# Side-chain replacements in a minibinder against an Opitutae SWIM-type domain-containing protein

Target sequence: MFSAAKDAMASRAAQAYLNNRIARYGRLQELRIDSRARTMEGTCLLDGERTPITIQVERYEISERDGAKYLTMHRCRCARPWLQNLLRDFVEGRSVELPAWAAAAL

Starting binder, 83 residues: SEEELREIVEQWLAFLDVFKENNYSGDISEIIEYLKGQGYDSDTLDIFEPIFDDLDKDEKKEKAEELKELLEELLEELDEEEQ

A model of the two together, with the target as the first chain:
Amino acid sequence: MFSAAKDAMASRAAQAYLNNRIARYGRLQELRIDSRARTMEGTCLLDGERTPITIQVERYEISERDGAKYLTMHRCRCARPWLQNLLRDFVEGRSVELPAWAAAAL
Amino acid sequence: SEEELREIVEQWLAFLDVFKENNYSGDISEIIEYLKGQGYDSDTLDIFEPIFDDLDKDEKKEKAEELKELLEELLEELDEEEQ
Repeated sequence: MFSAAKDAMASRAAQAYLNNRIARYGRLQELRIDSRARTMEGTCLLDGERTPITIQVERYEISERDGAKYLTMHRCRCARPWLQNLLRDFVEGRSVELPAWAAAAL
Repeated sequence: SEEELREIVEQWLAFLDVFKENNYSGDISEIIEYLKGQGYDSDTLDIFEPIFDDLDKDEKKEKAEELKELLEELLEELDEEEQ
């Protein structure tokens, strides 16, 4: 099912989930998920920085293995070259297991 | 599946109903523990901790009402697709 309400709620939940996990590095100020286009865009303020940075995921995919669902992010973009390289090297193409609510909402 | 999504939405609504009954106050983790004792999934409900962190009572009420409206709209859409 594709709906604006689902995407809005998924964005709120994912933002909260990620902020619990990245608190030592920064804070995600805004997250937008478009489940029809399979895109994500977030604005993150890193610790020690004064200006937020936008991170875009140009495509994500959901896959299933052994009864579990996984998220894979493709083509992560960011205006800061060092962060772009870090995302490419450590995030793109990697499968992460989703919690049940995320598997249902994405 | 849509049934899995309905189960998640119903759990999120259950949290928000208890929070409203508590007058949008009290310890979020205690509400989650209460619901976990009734069989709800804590991983699903844990999102409410950061959502309501650092908010005053008026802000908590406003946020909770916004989320409830979104979830009720989503639940209505799920009900329509079941027909």

The site on the Opitutae SWIM-type domain-containing protein was largely helical, comprising target residues from Met1 to Arg21 and from Ala100 to Ala105. Its alanines, Met9 and Trp101 offered nonpolar surface, alongside polar groups such as Ser3, Arg12 and Asn20. The starting binder met it with helices 1, 3 and 4.

All structures and binding effects here were computed, and none was tested experimentally. Each variant was built from and compared with the reference, the best design up to that point, and its replacements were kept only if it became the new reference.

## I51V/L78I

Predicted binding was greatly reduced by I51V/L78I. In the reference, binder Ile51 on helix 3 lay against target Ala16, and binder Leu78 on helix 4 against target Met1. Shortening one and moving the branch of the other may have loosened both contacts, but the variant could not be placed reliably.

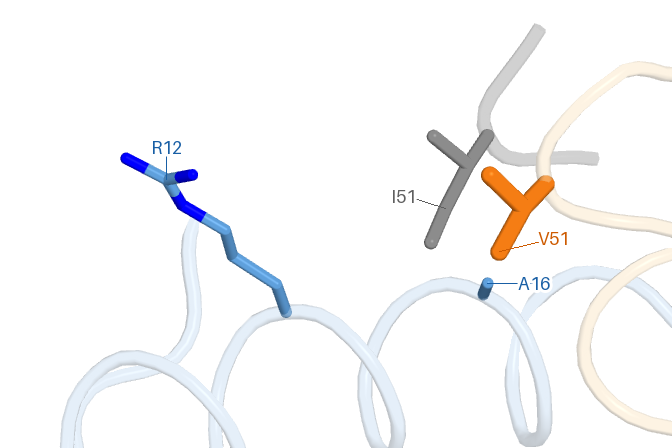
The I51V replacement near target Arg12 and Ala16, with the old side chain gray, the new one orange and target residues blue. These views use one predicted model apiece and draw its polar contacts as dashes; a bond that most other predictions lack is treated as absent in the text.

## E2G/E4S/I51V/E73F

E2G/E4S/I51V/E73F also sharply reduced predicted binding, leaving no dependable model of the complex. Binder Glu2 and Glu4 had only grazed the target, whereas Glu73 had rested on target Ala5. The recurrence of I51V cast suspicion on the shorter side chain without isolating it.

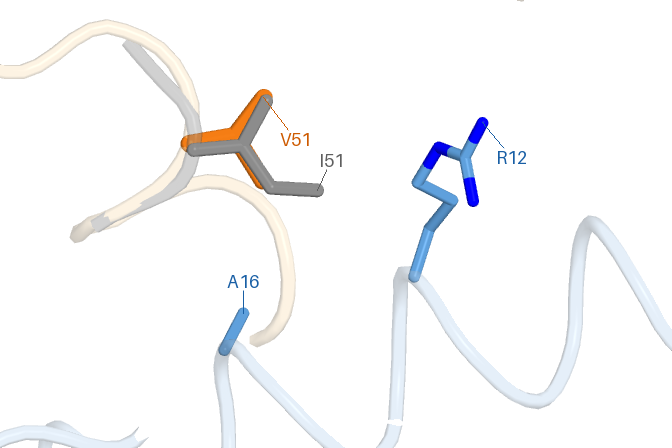
I51V near target Arg12 and Ala16, with the variant superimposed on the reference pose.

## L67I/E73M/L74E

With L67I/E73M/L74E, predicted binding was much reduced and the binding mode became uncertain. Binder Leu67 had contacted target Met9 and Arg12, and binder Leu74 target Lys6. Glutamate might seem a natural partner for lysine, but the leucine may have supplied nonpolar packing that a carboxylate could not.

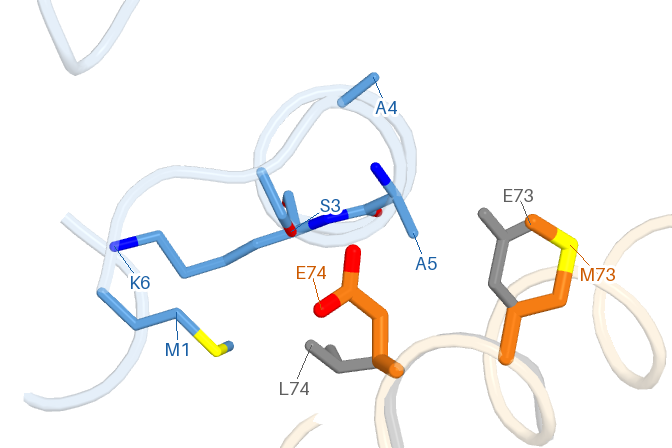
L74E and E73M, overlaid on the reference pose, near target Met1, Ser3, Ala5 and Lys6.

## E2R/E4Q/E73L

A large reduction in predicted binding followed E2R/E4Q/E73L. Binder Arg2 and Leu73 held no steady contact, so position 73 no longer covered target Ala5, and binder Gln4 only brushed target Ala104. Binder Leu67 also left target Met9 and Arg12. New contacts with target Phe2 and Tyr17 evidently did not compensate.

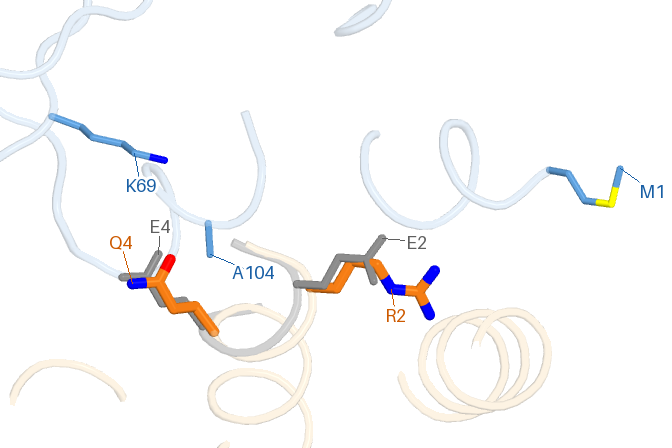
E4Q and E2R with target Met1, Lys69 and Ala104.

## I8V/D41S

I8V/D41S improved predicted binding and became the reference. On helix 1, binder Ile8 had touched only target Trp101; the smaller valine reached target Met9 too, as did binder Leu5 and Val9, although Leu67 withdrew from it. Removing one carbon may have let the helix settle against the methionine. Binder position 41, in a loop, stayed clear of the target, though an indirect contribution remained possible.

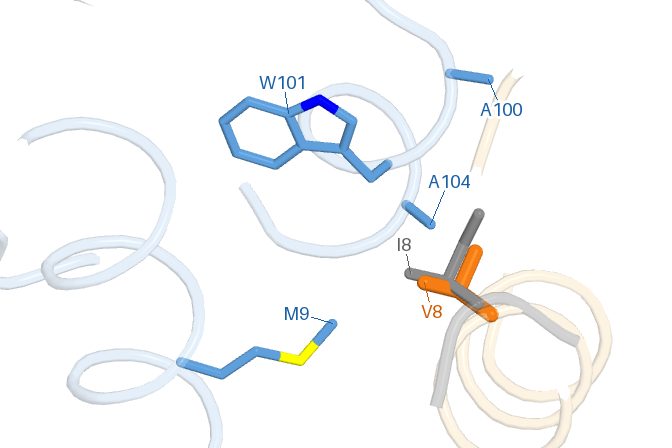
I8V among target Met9, Ala100, Trp101 and Ala104.

## V9A/I28K/P50L

Predicted binding was strongly reduced for V9A/I28K/P50L, which yielded no trustworthy pose. Binder Val9 had contacted target Met9, and binder Pro50 target Ala16 and Asn20. Alanine offered the methionine less surface, while a charge in place of Ile28, on helix 2 away from the target, might have disturbed the binder's fold.

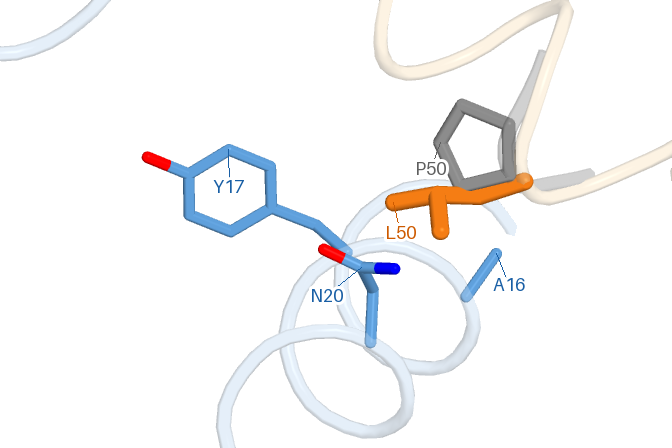
P50L beside target Ala16, Tyr17 and Asn20.

## T44A/L71I

T44A/L71I reduced predicted binding. Binder position 44 stayed marginal, and Ile71 touched target Met9 as the leucine had. Binder Leu5 and Val8, however, lost that methionine, suggesting that its enclosure mattered more than the hydrogen bond binder Asp43 gained to the target Ala100 backbone.

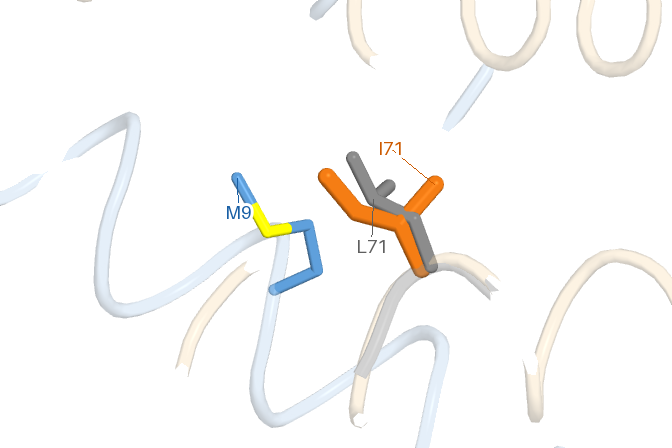
L71I next to target Met9.

## W12M/D43N/L78M

For W12M/D43N/L78M, predicted binding was reduced. Binder Trp12 on helix 1 had spanned target Met9, Ala13 and Trp101, whereas methionine scarcely reached Met9. A slender chain probably could not fill the space of the broad indole ring. Binder Met78 kept the contact with target Met1, and binder Asn43 hydrogen-bonded to the target Ala100 backbone, without rescuing the variant.

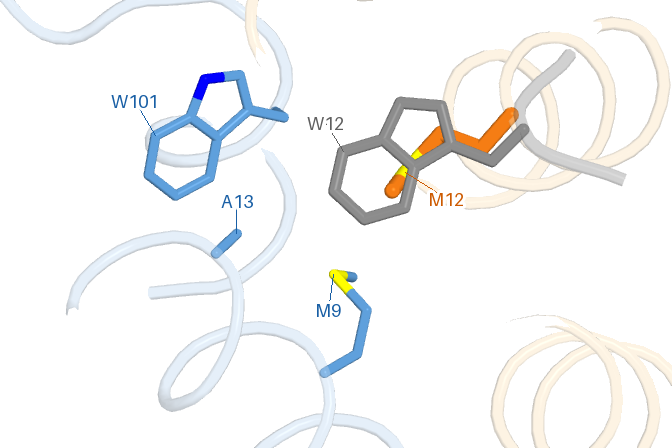
W12M facing target Met9, Ala13 and Trp101.

## W12F/I47V

The pair W12F/I47V reduced predicted binding. Binder Phe12 retained target Met9 and Trp101 but missed Ala13, and binder Val47 on helix 3 no longer reached target Tyr17. Both replacements preserved nonpolar character while removing volume, which suggested that this surface needed the reach of the larger side chains.

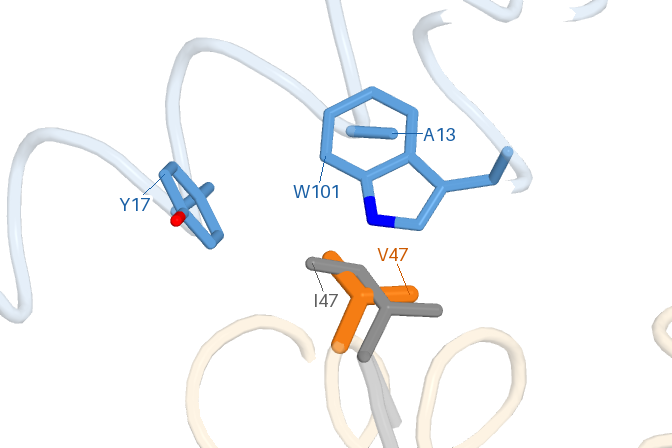
I47V with target Ala13, Tyr17 and Trp101.

## G26T/P50L/E73V

Predicted binding was improved by G26T/P50L/E73V, making it the new reference. Binder Leu50 kept proline's contacts with target Ala16 and Asn20 and added Tyr17, whose ring suited a longer nonpolar neighbor. Binder Val73 covered target Ala5 without a charge, and Thr26 sat in a loop off the interface. The earlier loss with P50L thus probably arose from its companions, V9A and I28K.

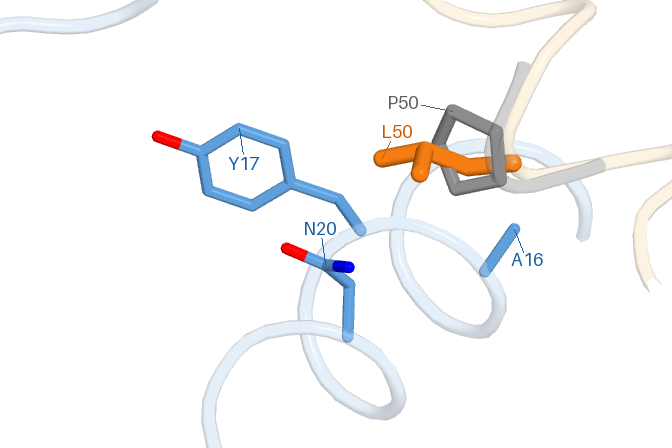
P50L against target Ala16, Tyr17 and Asn20.

## E2R/E77G

Under E2R/E77G, predicted binding was reduced. Binder Glu2 had contacted target Met1, and binder Glu77 had hydrogen-bonded to target Ser3. Arginine held no lasting contact, and glycine merely skimmed target Phe2. Besides removing the hydrogen bond, glycine may have made helix 4 less stable.

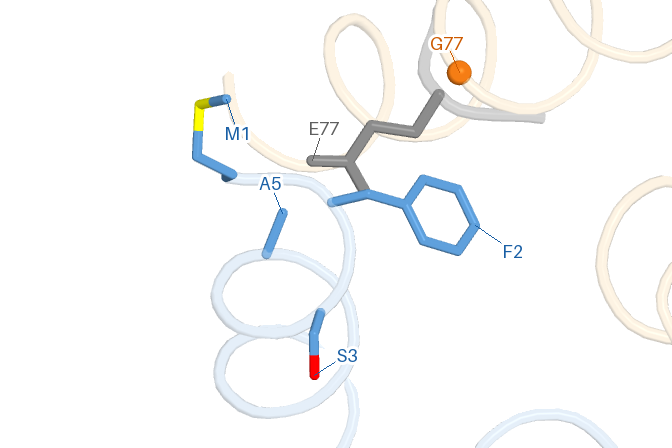
E77G near target Met1, Phe2, Ser3 and Ala5.

## E2L/L70I

E2L/L70I left predicted binding essentially unchanged and was not retained. On helix 4, binder Ile70 added target Met9 and Arg12 to leucine's contact with Ala8. Meanwhile binder Leu2 met target Phe2 instead of Met1, and the hydrogen bond from binder Glu77 to target Ser3 disappeared. These effects may have canceled.

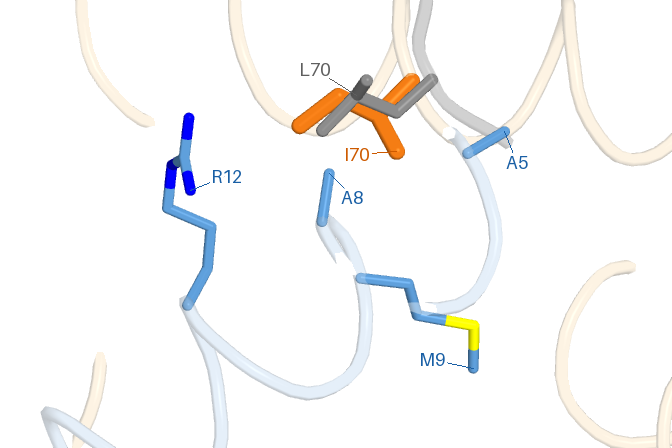
L70I with target Ala5, Ala8, Met9 and Arg12.

## W12F/D43E/I47V

W12F/D43E/I47V resulted in reduced predicted binding. Neither binder Phe12 nor Val47 reached target Ala13, and the valine again lost target Tyr17. Binder Glu43 remained peripheral near target Ala100. The repeat supported a need for bulk at position 12, position 47 or both.

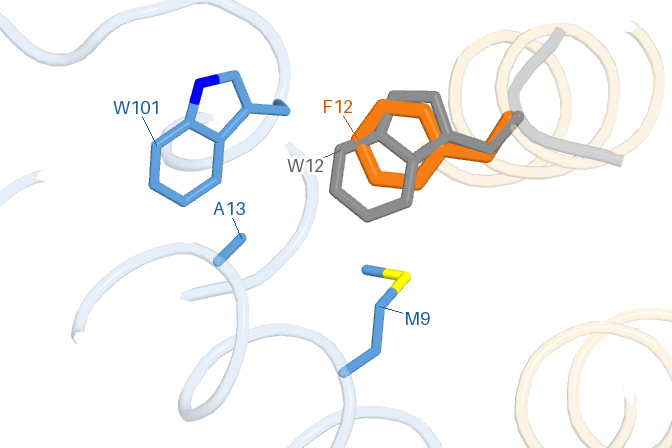
W12F beside target Met9, Ala13 and Trp101.

## A14V/T26V/L50P/L71A

Predicted binding was heavily reduced with A14V/T26V/L50P/L71A, and no convincing complex emerged. Binder positions 14 and 26 had no regular target partners. Restoring proline presumably gave up the contact of binder Leu50 with target Tyr17, while Ala71 removed most of a side chain that had bordered target Met9.

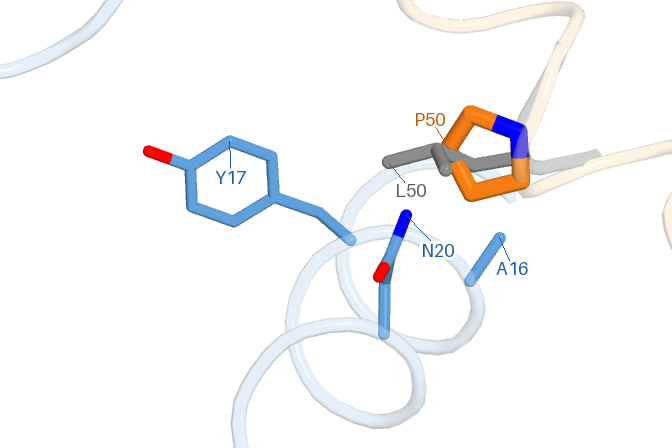
L50P near target Ala16, Tyr17 and Asn20.

## D17Q/D43E/T44N/L70I

D17Q/D43E/T44N/L70I gave improved predicted binding and took over as the reference. Binder Ile70 contacted target Ala5, Ala8, Met9 and Arg12, where leucine had met only Ala8, and the longer binder Glu43 settled against target Ala100. Binder Asn44 stayed marginal and Gln17 stayed off the interface. Isoleucine's branch near the backbone plausibly suited this shallow surface, but since L70I and D43E had each appeared without a gain, the credit belonged to the combination.

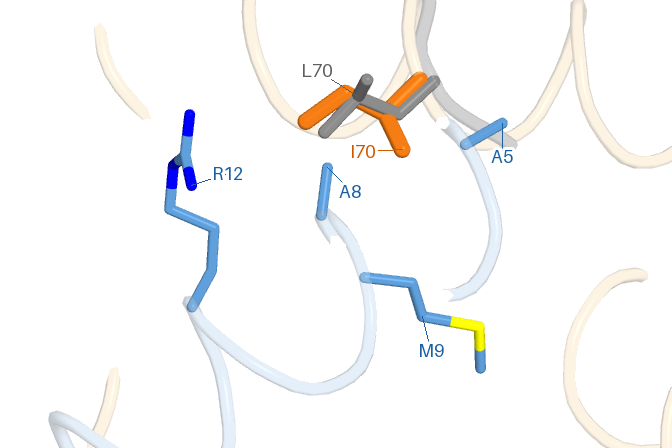
L70I against target Ala5, Ala8, Met9 and Arg12.

## E4K/V8I/E77K

A steep reduction in predicted binding came with E4K/V8I/E77K. Restored binder Ile8 kept target Trp101 but lost Met9, reversing the earlier gain in contact. Binder Lys77 traded target Met1 and the Ser3 hydrogen bond for Phe2, while binder Lys4 remained peripheral. Two charge reversals may also have been unfavorable at a site bearing target Lys6 and Arg12.

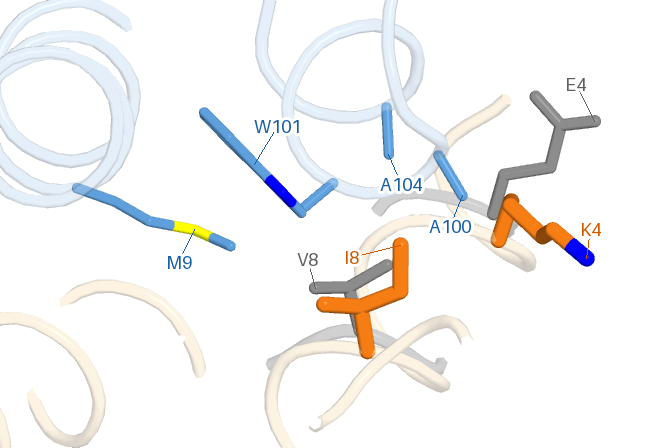
V8I and E4K near target Met9, Ala100, Trp101 and Ala104.

## V9I/W12F/L50W

With V9I/W12F/L50W, predicted binding was greatly reduced and the pose was unresolved. Binder Val9 and Trp12 had both bordered target Met9, and binder Leu50 had fitted against target Ala16, Tyr17 and Asn20. Enlarging positions 9 and 50 may have caused crowding, while phenylalanine again offered a smaller ring.

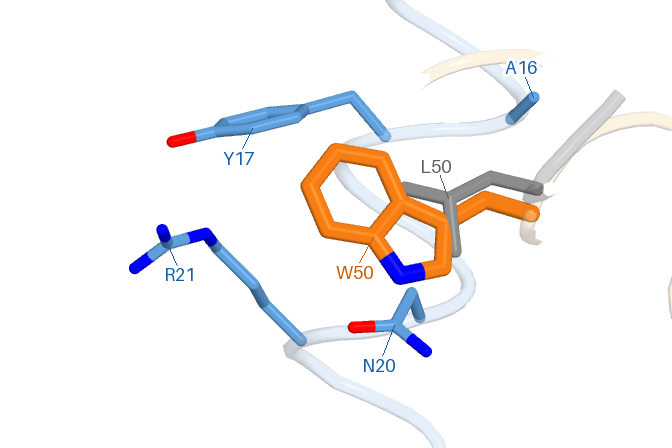
L50W beside target Ala16, Tyr17, Asn20 and Arg21.

## L5V/L67Q

L5V/L67Q markedly reduced predicted binding, with no credible placement on the target. Binder Leu5 had bridged target Lys6, Met9 and Ala105, a span probably too long for valine. Binder Leu67 had no steady target contact by then, but glutamine there could have weakened the binder's own packing.

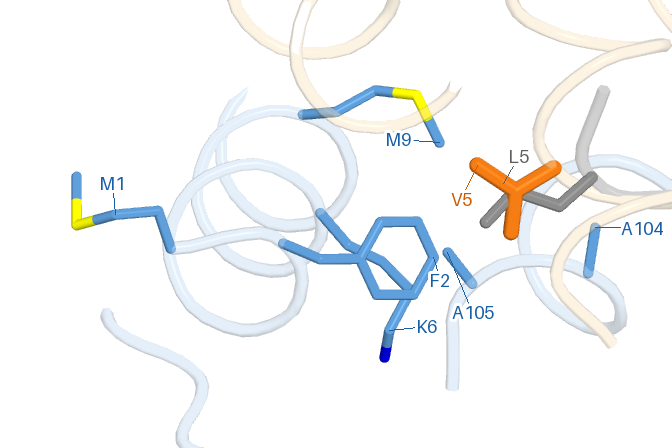
L5V among target Met1, Phe2, Lys6, Met9, Ala104 and Ala105.

## L5T/L74D

Predicted binding was severely reduced by L5T/L74D, and the binder shifted on the target. Binder Thr5 met only target Phe2. Binder Asp74 gave up target Met1 and Lys6, contacting Phe2 and hydrogen-bonding to the Ala5 backbone, and binder Val8 lost target Met9 and Trp101. Short polar side chains apparently could not hold the position the leucines had maintained.

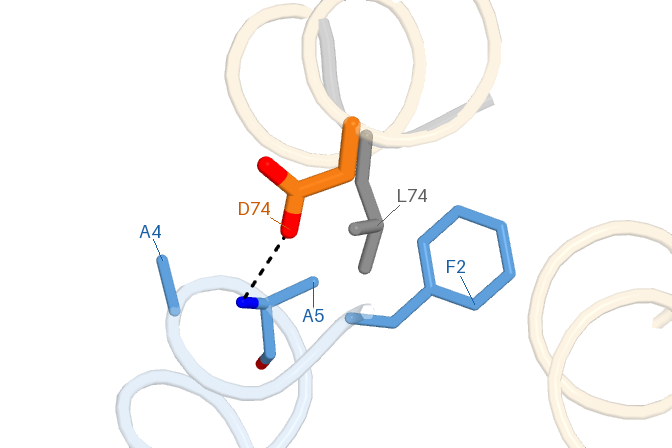
L74D near target Phe2, Ala4 and Ala5, with the reference binder superimposed on the new pose.

## The final design and what the target favors

The best design combined I8V/D41S, G26T/P50L/E73V and D17Q/D43E/T44N/L70I. Its predicted binding was greatly improved over the start, with a confidently modeled interface.

Final sequence: SEEELREVVEQWLAFLQVFKENNYSTDISEIIEYLKGQGYSSENLDIFELIFDDLDKDEKKEKAEELKEILEVLLEELDEEEQ

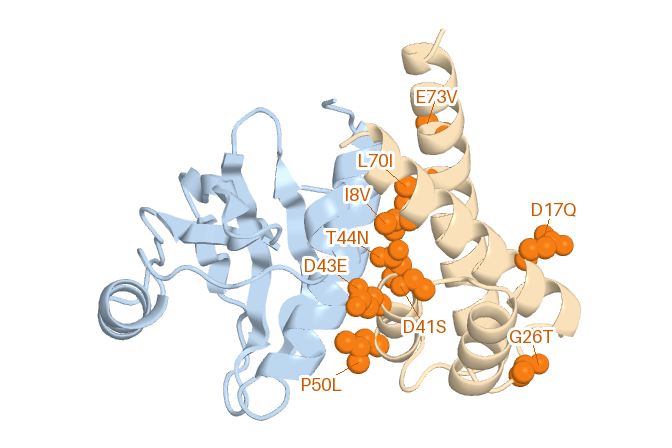
The final complex, with the target pale blue, the binder pale orange and side chains that differ from the start as orange spheres.

The predictions favored a closely fitted nonpolar surface around target Met9, formed by binder Leu5, Val8, Val9, Trp12, Ile70 and Leu71. Size appeared important: valine at binder position 8, but leucine's length at 5 and the full indole at 12, which also covered target Ala13 and Trp101. On helix 3, they favored medium aliphatic side chains, with binder Ile47 and Leu50 reaching target Tyr17 and binder Ile51 against target Ala13.

On helix 4, the favored design placed binder Val73 and Leu74 against target Ala5 and binder Leu78 against target Met1. Its glutamates supplied the polar contacts, with binder Glu66 forming a salt bridge to target Arg12 and binder Glu77 a hydrogen bond to target Ser3.

Because replacements always came in groups, the cautions remained inferences. The predictions disfavored variants with smaller side chains at binder positions 5, 12, 47 or 51, an acid at 74, tryptophan at 50, or a positive charge at 2, 4 or 77.